Q: The site on this Fibrobacter methylated-DNA--protein-cysteine methyltransferase mixes positively charged arginines and lysines with glutamines and a few hydrophobic residues, across a helix and nearby loops. How does a small helical binder balance charge pairing against packing there?

The target sequence: MNFSDSRFTTIAHRNLWGEWTFVFEKSKLCSLRYTGEGVPSSVQACAYAEPDMVQTLSSTVARAYRKAVQQLNLYLTGKLQEFSLPLKVYGTDFQMKVWEAITQIPYGETRTYQQVAEAVGEPRATRAVGAALRANPLQIILPCHRVVGKGGSLVGYALGLDLKRRLLVIEGAIPQELLLE

The starting 68-residue binder: MSSSEVDEITPFGLTIREEIFILVQMDAVVFDMLDELEEAGDSEENKEARKILEQMDKVLDALLDYYQ

Computed backbone of the complex, before any changes:
């Protein structure tokens, strides 16, 4: 999905994990992505939502952003297991089926790519499931980190294995000993 | 906060985890109602409802911030 249209507002947020990028259409969250430790992106609204940048946001977007950041922080500290935010998800029919299926994976549990393929009625489409998960616009909220390879292998995660491991440790799905510093 | 901390019982007879979940659900409802009022426009009836909901939003925001 291309979010360069003037309907969309992009805001960068930095916390102890690094940078997270949010995209809103009015009150609806369209994208949440971990963008890492790098230099702030070229996106105009990515100035970390500083006070002077907040004054340029509509009250609707500012409220939506505040709620999204609040829930993200509660999740990252283990205090929130389920997000409750207005979302707008864009994708193909197949992508939407995959993303809906992964939302059914409970906090702290995992499923294999094969199990997701079976859940969407396409048991031979594991590669296509992987592609749909890499295209996930709402990281964490659509919990693609809960999908793992056979035997618990952490392959195919778009943001890299460190984020996936850390999220699974927060949820208690894998032991903390498996984190690499 | 450790997992044992979120399992502590508050004076309301709920765990901290249960309180956070309930507050987040209430906050989502208030947010949806404010969003509907923004789309409905500025009638006098809507102005009064908006004032009440903005106060509820402020309280819920503060309660959730307490648990951060």
């Amino acid at each position: 999905m291309n979010f360069s249209d003037s309907r969309f507002t992009t805001i960068a947020h930095r916390n102890l994990w690094g940078e997270w990028t949010f995209v809103f259409e009015k009150s609806k969250l369209c994208s949440l992505r971990y963008t890492g430790e790098g230099v702030p992106s070229s996106v105009q609204a990515c100035a970390y939502a500083e006070p002077d940048m907040v004054q340029t946001l509509s009250s609707t977007v500012a409220r939506a952003y505040r709620k999204a950041v609040q829930q993200l922080n509660l999740y990252l500290t283990g205090k929130l297991q389920e997000f409750s935010l207005p979302l707008k998800v864009y994708g193909t029919d197949f992508q939407m089926k995959v993303w809906e299926a992964i939302t059914q994976i409970p906090y702290g549990e995992t499923r294999t790519y094969q199990q997701v393929a079976e859940a969407v009625g396409e048991p031979r489409a594991t590669r296509a499931v992987g592609a749909a998960l890499r295209a996930n616009p709402l990281q964490i909220i659509l919990p693609c980190h809960r999908v793992v390879g056979k035997g618990g292998s952490l392959v195919g995660y778009a943001l890299g294995l460190d984020l996936k491991r850390r999220l699974l440790v927060i949820e208690g799905a894998i032991p903390q000993e498996l984190l690499l510093e | 906060m450790s997992s044992s901390e979120v399992d502590e019982i508050t004076p309301f007879g709920l765990t901290i985890r249960e309180e956070i979940f309930i507050l987040v659900q209430m906050d989502a409802v208030v947010f949806d109602m404010l969003d509907e009022l923004e789309e409905a426009g500025d009638s006098e009836e809507n102005k009064e409802a908006r004032k009440i909901l903005e106060q509820m939003d402020k309280v819920l925001d503060a309660l959730l911030d307490y648990y951060q």

A: Each design tests that balance against the running best, initially the starting binder. The structures and the changes in binding are all predicted, not measured.

Q: The binder's Asp61, in its second helix, forms salt bridges with the target's Arg66 and Lys67 and hydrogen bonds with Gln70. Is binding predicted to survive D61I intact?

A: No, it weakens. Ile61 keeps only a backbone hydrogen bond to Gln70, and the binder's Asp27 stops packing against Lys67. Isoleucine probably offers too little in return for the lost charge pairs.

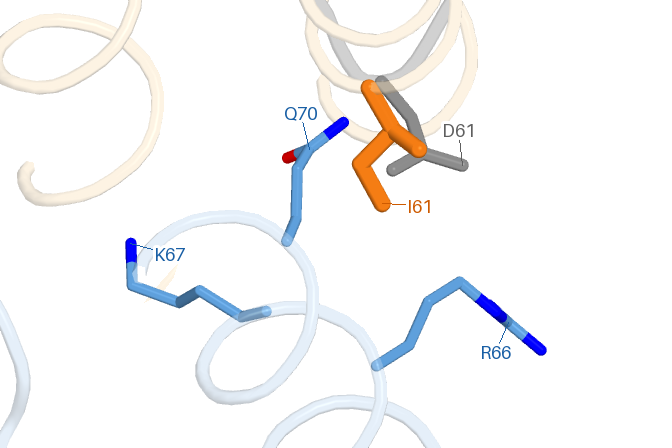
D61I beside the target's Arg66, Lys67 and Gln70, with the old side chain gray, the new one orange and target residues blue. Throughout, dashed lines are the polar contacts of just the one model drawn; the text goes by what most predictions agree on, which may be fewer bonds.

Q: In the binder's first helix, Ala28 rests on the target's Ser84 and Glu38 grazes Thr60. Should I expect A28N+E38P to bind better or worse?

A: Far worse; predicted binding drops sharply. Asn28 adds hydrogen bonds to Lys67 and Ser84, while Pro38 has no lasting target contact. Proline lacks the backbone NH a helix needs and may be the cause, but neither substitution is tested alone.

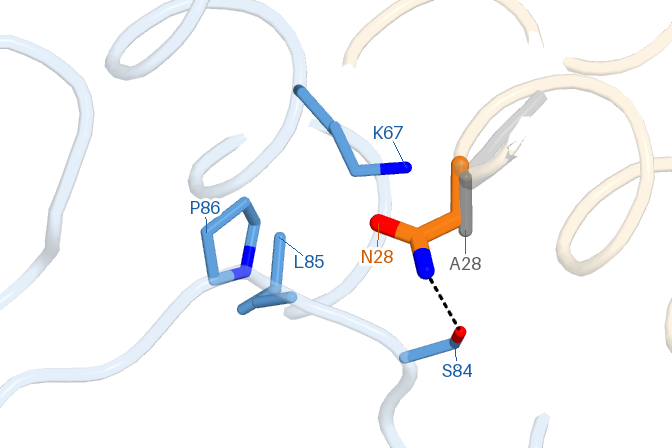
A28N with the target's Lys67, Ser84, Leu85 and Pro86.

Q: The binder's Arg17, also in the first helix, hydrogen bonds to the backbone of the target's Gly78. Any predicted binding penalty from R17D?

A: Yes, a large one. Asp17 only brushes Lys79, and the binder's Met1 and Val6 lose their contacts with that lysine. Aspartate is short and cannot donate a hydrogen bond to a backbone carbonyl, which likely loosens this end of the interface.

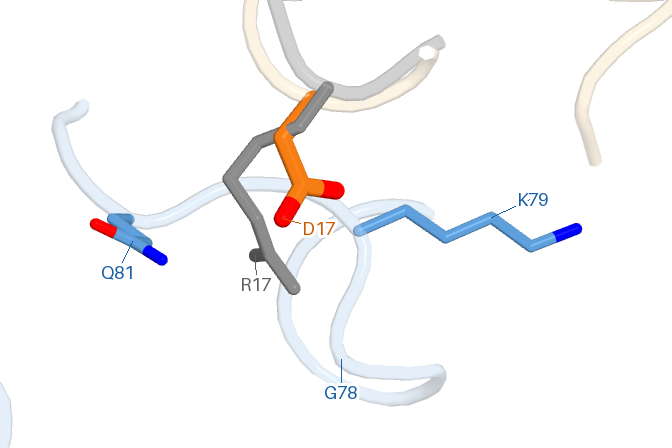
R17D with the target's Gly78, Lys79 and Gln81.

Q: The binder's Asp27 lies against the target's Lys67 and forms a salt bridge with it, while Arg50 makes no stable target contact. Does modelled binding hold up under D27P+R50Q?

A: No, it weakens greatly. Pro27 touches Lys67 without the salt bridge, Gln50 stays clear of the target, and the binder's Asp61 loses a hydrogen bond to Gln70. A proline distorting the first helix is plausible, though the pair cannot be separated.

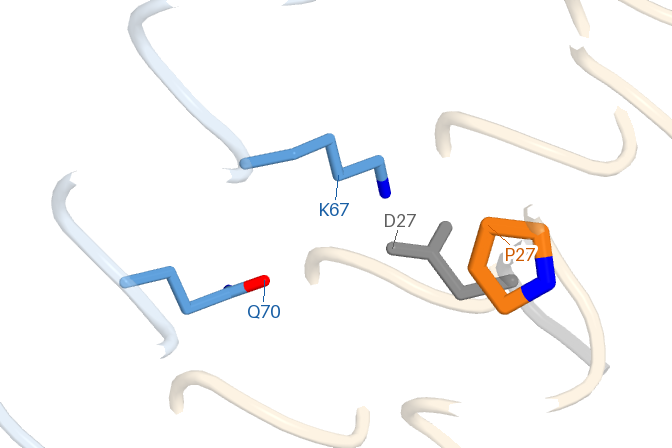
D27P with the target's Lys67 and Gln70.

Q: The binder's Ile20 sits against the target's Lys79, and Asp61 engages Arg66, Lys67 and Gln70. If I order I20W+D61Y, is it predicted to bind better or worse than the running best?

A: Much worse. No reliable bound arrangement emerges, so there are no new contacts to interpret. Either large ring might crowd the interface.

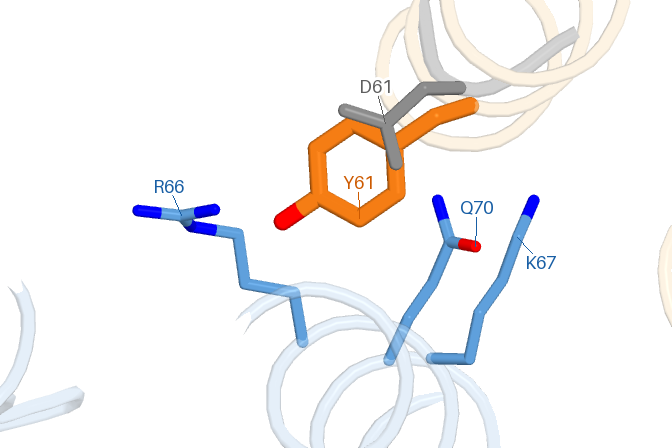
D61Y with the target's Arg66, Lys67 and Gln70.

Q: Asp57, in the binder's second helix, forms salt bridges with the target's Arg66 and Lys67. Does D57Q carry a computed penalty?

A: Yes, it does. Gln57 lies against Arg63 instead, and the binder's Asp61 loses a hydrogen bond to Gln70. A neutral amide is probably a poor replacement for a carboxylate facing positive charges.

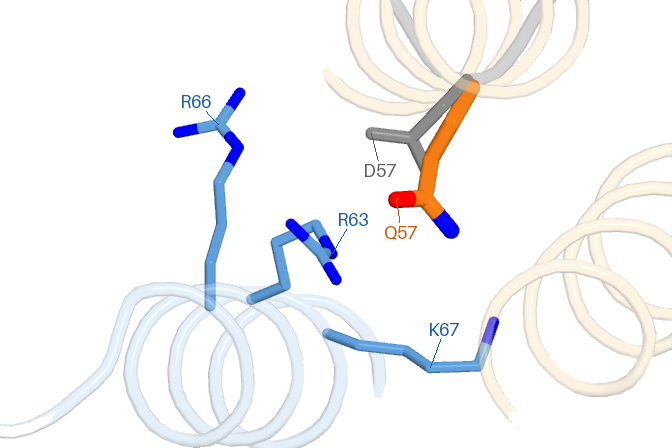
D57Q with the target's Arg63, Arg66 and Lys67.

Q: Val24, in the binder's first helix, nestles against the target's Leu80. Is binding expected to come through V24E intact?

A: No, it weakens severely, and the model cannot place the binder with confidence. Burying a carboxylate against leucine would mean stripping away its water with little compensation, a likely explanation.

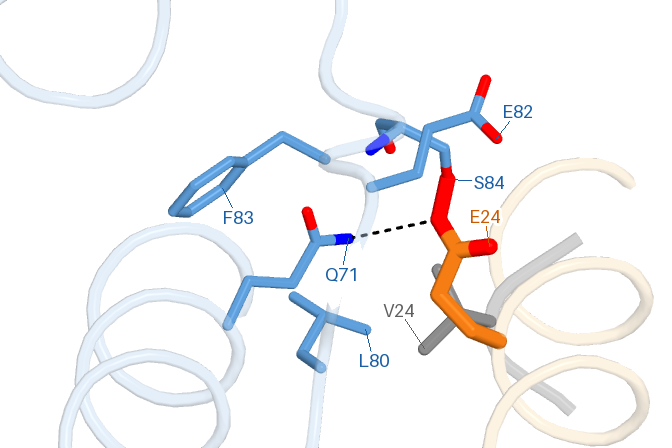
V24E with the target's Gln71, Leu80, Glu82, Phe83 and Ser84.

Q: Met1, at the binder's tip, touches the target's Lys79, and Val24 meets Leu80. Is M1D+V24H predicted to bind better or worse?

A: Worse, by a wide margin. Asp1 holds no target contact. His24 reaches Gln71, Leu80 and Ser84 and hydrogen bonds to the Glu82 backbone, but the binder's Arg17 loses its bond to Gly78. Together with V24E, this suggests position 24 suits a compact hydrophobic residue, though M1D may contribute.

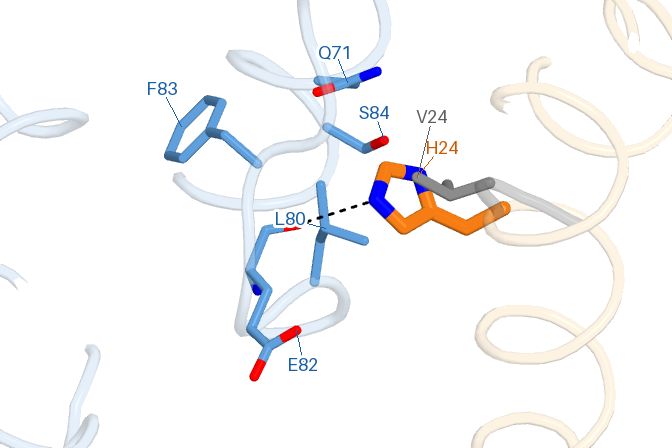
V24H with the target's Gln71, Leu80, Glu82, Phe83 and Ser84.

Q: The binder's Phe31, in the first helix, fits among the target's Ser27, Arg63, Ala64 and Pro86. Any modelled cost to F31W?

A: Yes, there is a penalty. Trp31 touches the same residues, but the binder's Asp35 loses its hydrogen bond to the target's Ser27, and Met1 leaves Lys79. The larger ring may nudge the helix out of position.

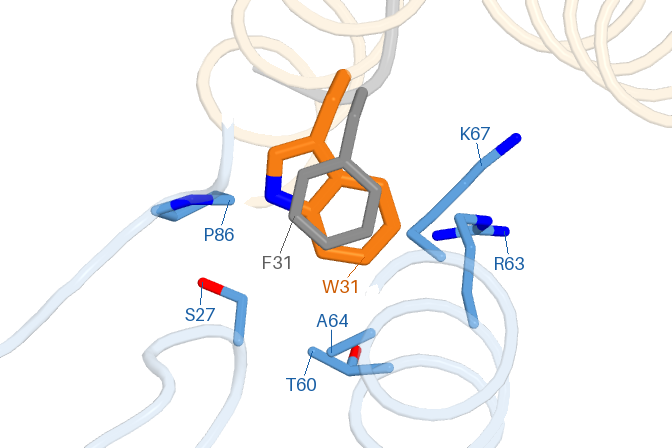
F31W with the target's Ser27, Arg63, Ala64 and Pro86.

Q: The binder's Asp32 skims the target's Pro86, and Asp61 has its salt bridges to Arg66 and Lys67 and its bonds to Gln70. Does predicted binding survive D32S+D61F?

A: Yes, about unchanged, so the running best stays. Ser32 has no persistent contact. Phe61 lies along Arg66 and Gln70 and keeps the backbone hydrogen bond. Elsewhere on the binder, Leu64 gains contact with Leu74, while Asp65 loses its bond to Gln70. A flat ring may recover through packing what isoleucine cannot, though D32S could also matter.

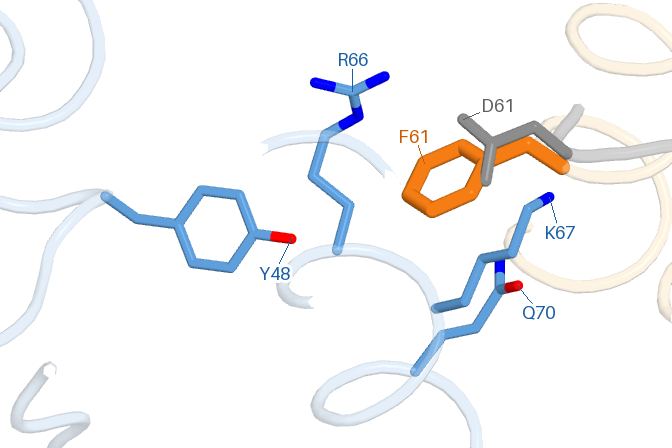
D61F with the target's Tyr48, Arg66, Lys67 and Gln70.

Q: The binder's Ile20 contacts the target's Lys79, and its terminal Gln68 hydrogen bonds to Asn73 and touches Leu74. Would I20V+Q68W be expected to bind better or worse than the running best?

A: Neither, it's about the same, and it is not carried forward. Val20 meets Lys79 and Leu80, while Trp68 covers Asn73 and Leu74 without the hydrogen bond. The binder's Ile16 and Arg17 gain Lys79, Leu64 gains Leu74, and Met1 loses Lys79. Gains and losses may cancel.

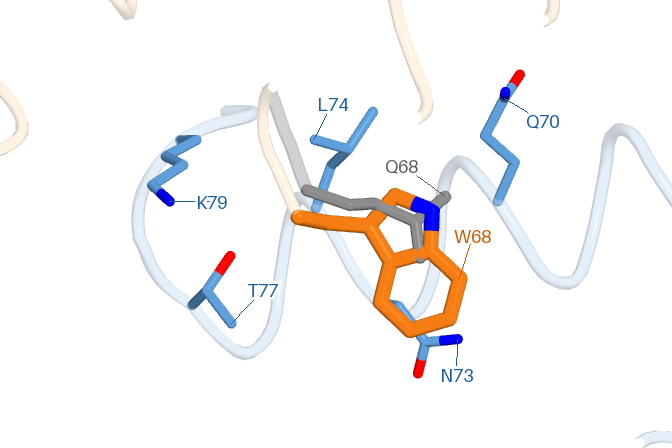
Q68W with the target's Gln70, Asn73, Leu74, Thr77 and Lys79.

Q: Take the binder's Ile20, against the target's Lys79, by itself. Any predicted penalty from I20V?

A: None; it's a bonus, and this design becomes the running best. Val20 again meets Lys79 and Leu80, with the same shifts at the binder's Met1, Ile16, Arg17 and Leu64. Removing one carbon may let the helices settle closer to the target. The comparison also implies that Q68W cancels this gain, perhaps by giving up the Asn73 hydrogen bond.

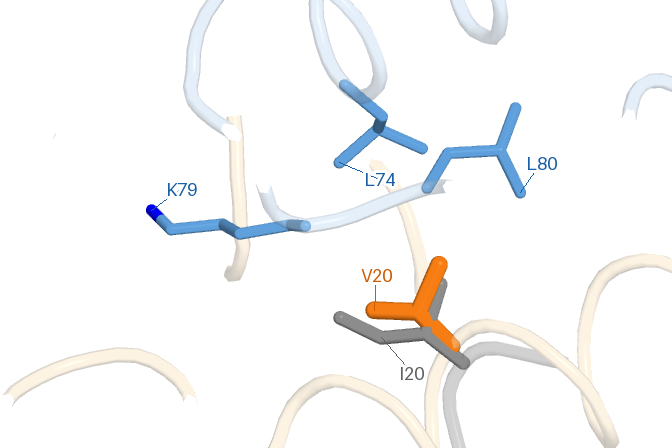
I20V with the target's Leu74, Lys79 and Leu80.

Q: The binder's Ile16 now touches the target's Lys79, and Phe31 contacts Ser27, Arg63, Ala64, Lys67 and Pro86. Is binding computed to withstand I16V+F31H?

A: No, it weakens. Val16 still touches Lys79, but His31 loses the target's Ser27 and Lys67. A smaller, more polar ring probably fills this patch less well, although I16V may share the cost.

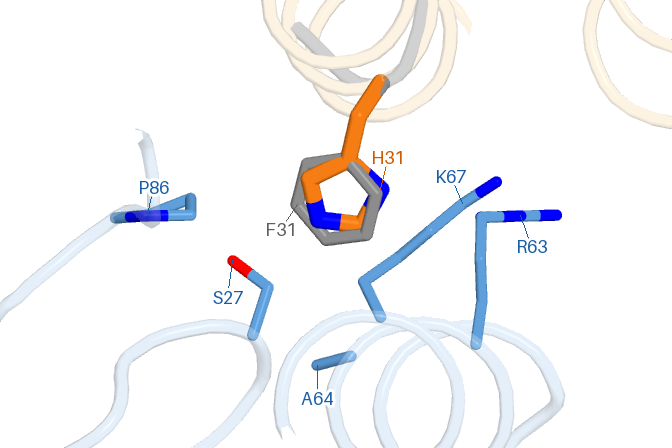
F31H with the target's Ser27, Arg63, Ala64, Lys67 and Pro86.

Q: In the running best, Ala28 hardly reaches the target's Ser84, and Asp57 forms a salt bridge with Lys67. Is the prediction for A28F+D57K better or worse binding?

A: Worse; binding drops steeply. Phe28 spreads over Ser84, Leu85 and Pro86, Lys57 lies against Arg63 with no salt bridge, and the binder's Asp61 loses its backbone bond to Gln70. Charge repulsion at position 57 would fit the D57Q result, but the bulk of Phe28 could hurt too.

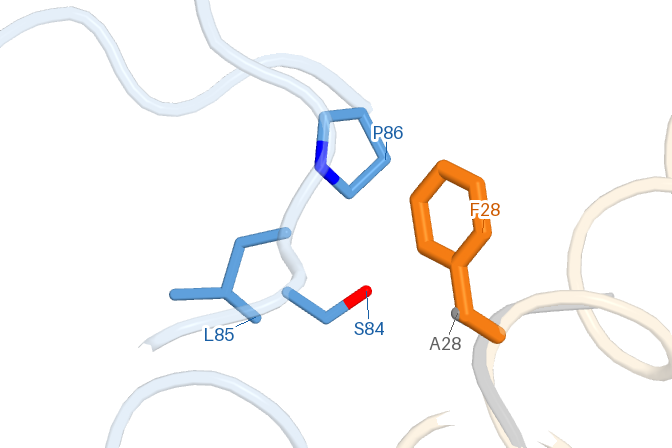
A28F with the target's Ser84, Leu85 and Pro86.

Q: Val6, in the binder's opening loop, touches the target's Lys79, and Asp27 has its salt bridge with Lys67. Any expected penalty from V6A+D27S?

A: None; binding improves, and this becomes the running best. Ala6 still touches Lys79, and the binder's Ser27 hydrogen bonds to Lys67. The binder's Val20 gains Leu74, while Arg17 leaves Lys79. With Asp57 and Asp61 already pairing with Lys67, another acid may be unnecessary, but neither substitution can be credited alone.

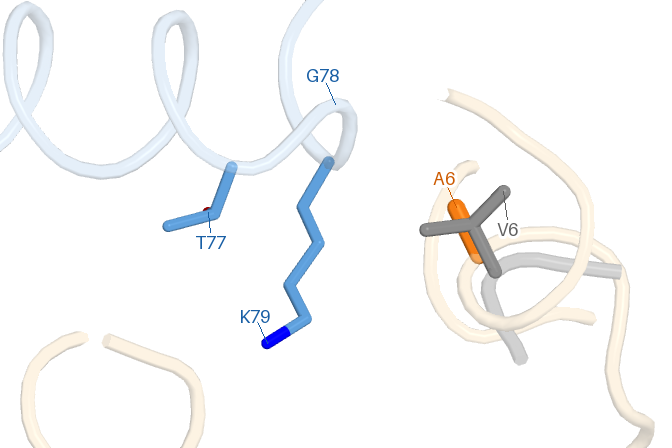
V6A with the target's Thr77, Gly78 and Lys79.

Q: Which design is best overall?

A: The one carrying V6A+I20V+D27S, which has a confidently modelled interface and is predicted to bind better than the start.

Its sequence: MSSSEADEITPFGLTIREEVFILVQMSAVVFDMLDELEEAGDSEENKEARKILEQMDKVLDALLDYYQ

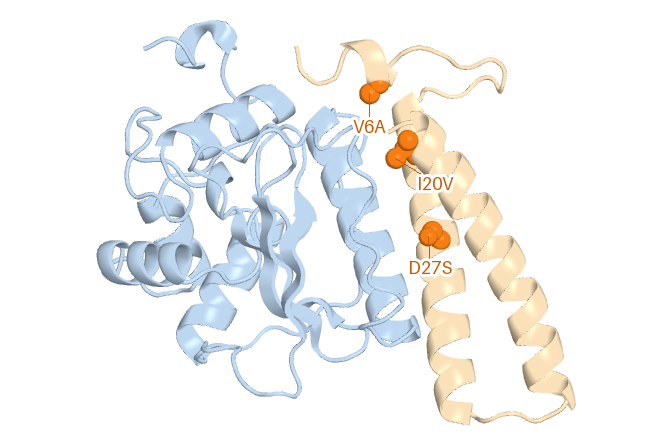
The final complex, with the target pale blue, the binder pale orange and the side chains that differ from the start as orange spheres.

Q: What does this target want from a binder?

A: The predictions favor compact hydrophobic side chains at binder positions 20 and 24, valine at both, against the target's Leu74, Lys79 and Leu80, with Leu64 packing alongside. At position 31 they favor phenylalanine, between the target's Arg63, Ala64 and Pro86, over the larger or more polar rings tried.

Near the target's Lys67, they favor aspartate at 57 and at 61, although a design with Phe61 holds level, and a neutral serine can serve at 27. Arginine beats aspartate at 17, ending up against the target's Gln81, and glutamine beats tryptophan at 68, where it hydrogen bonds to Asn73.

They argue against a negative charge at 24, removing or reversing the charge at 57 and, less certainly, proline in the first helix. Extra contacts alone are a poor guide, since several designs gain them and are still predicted to bind worse.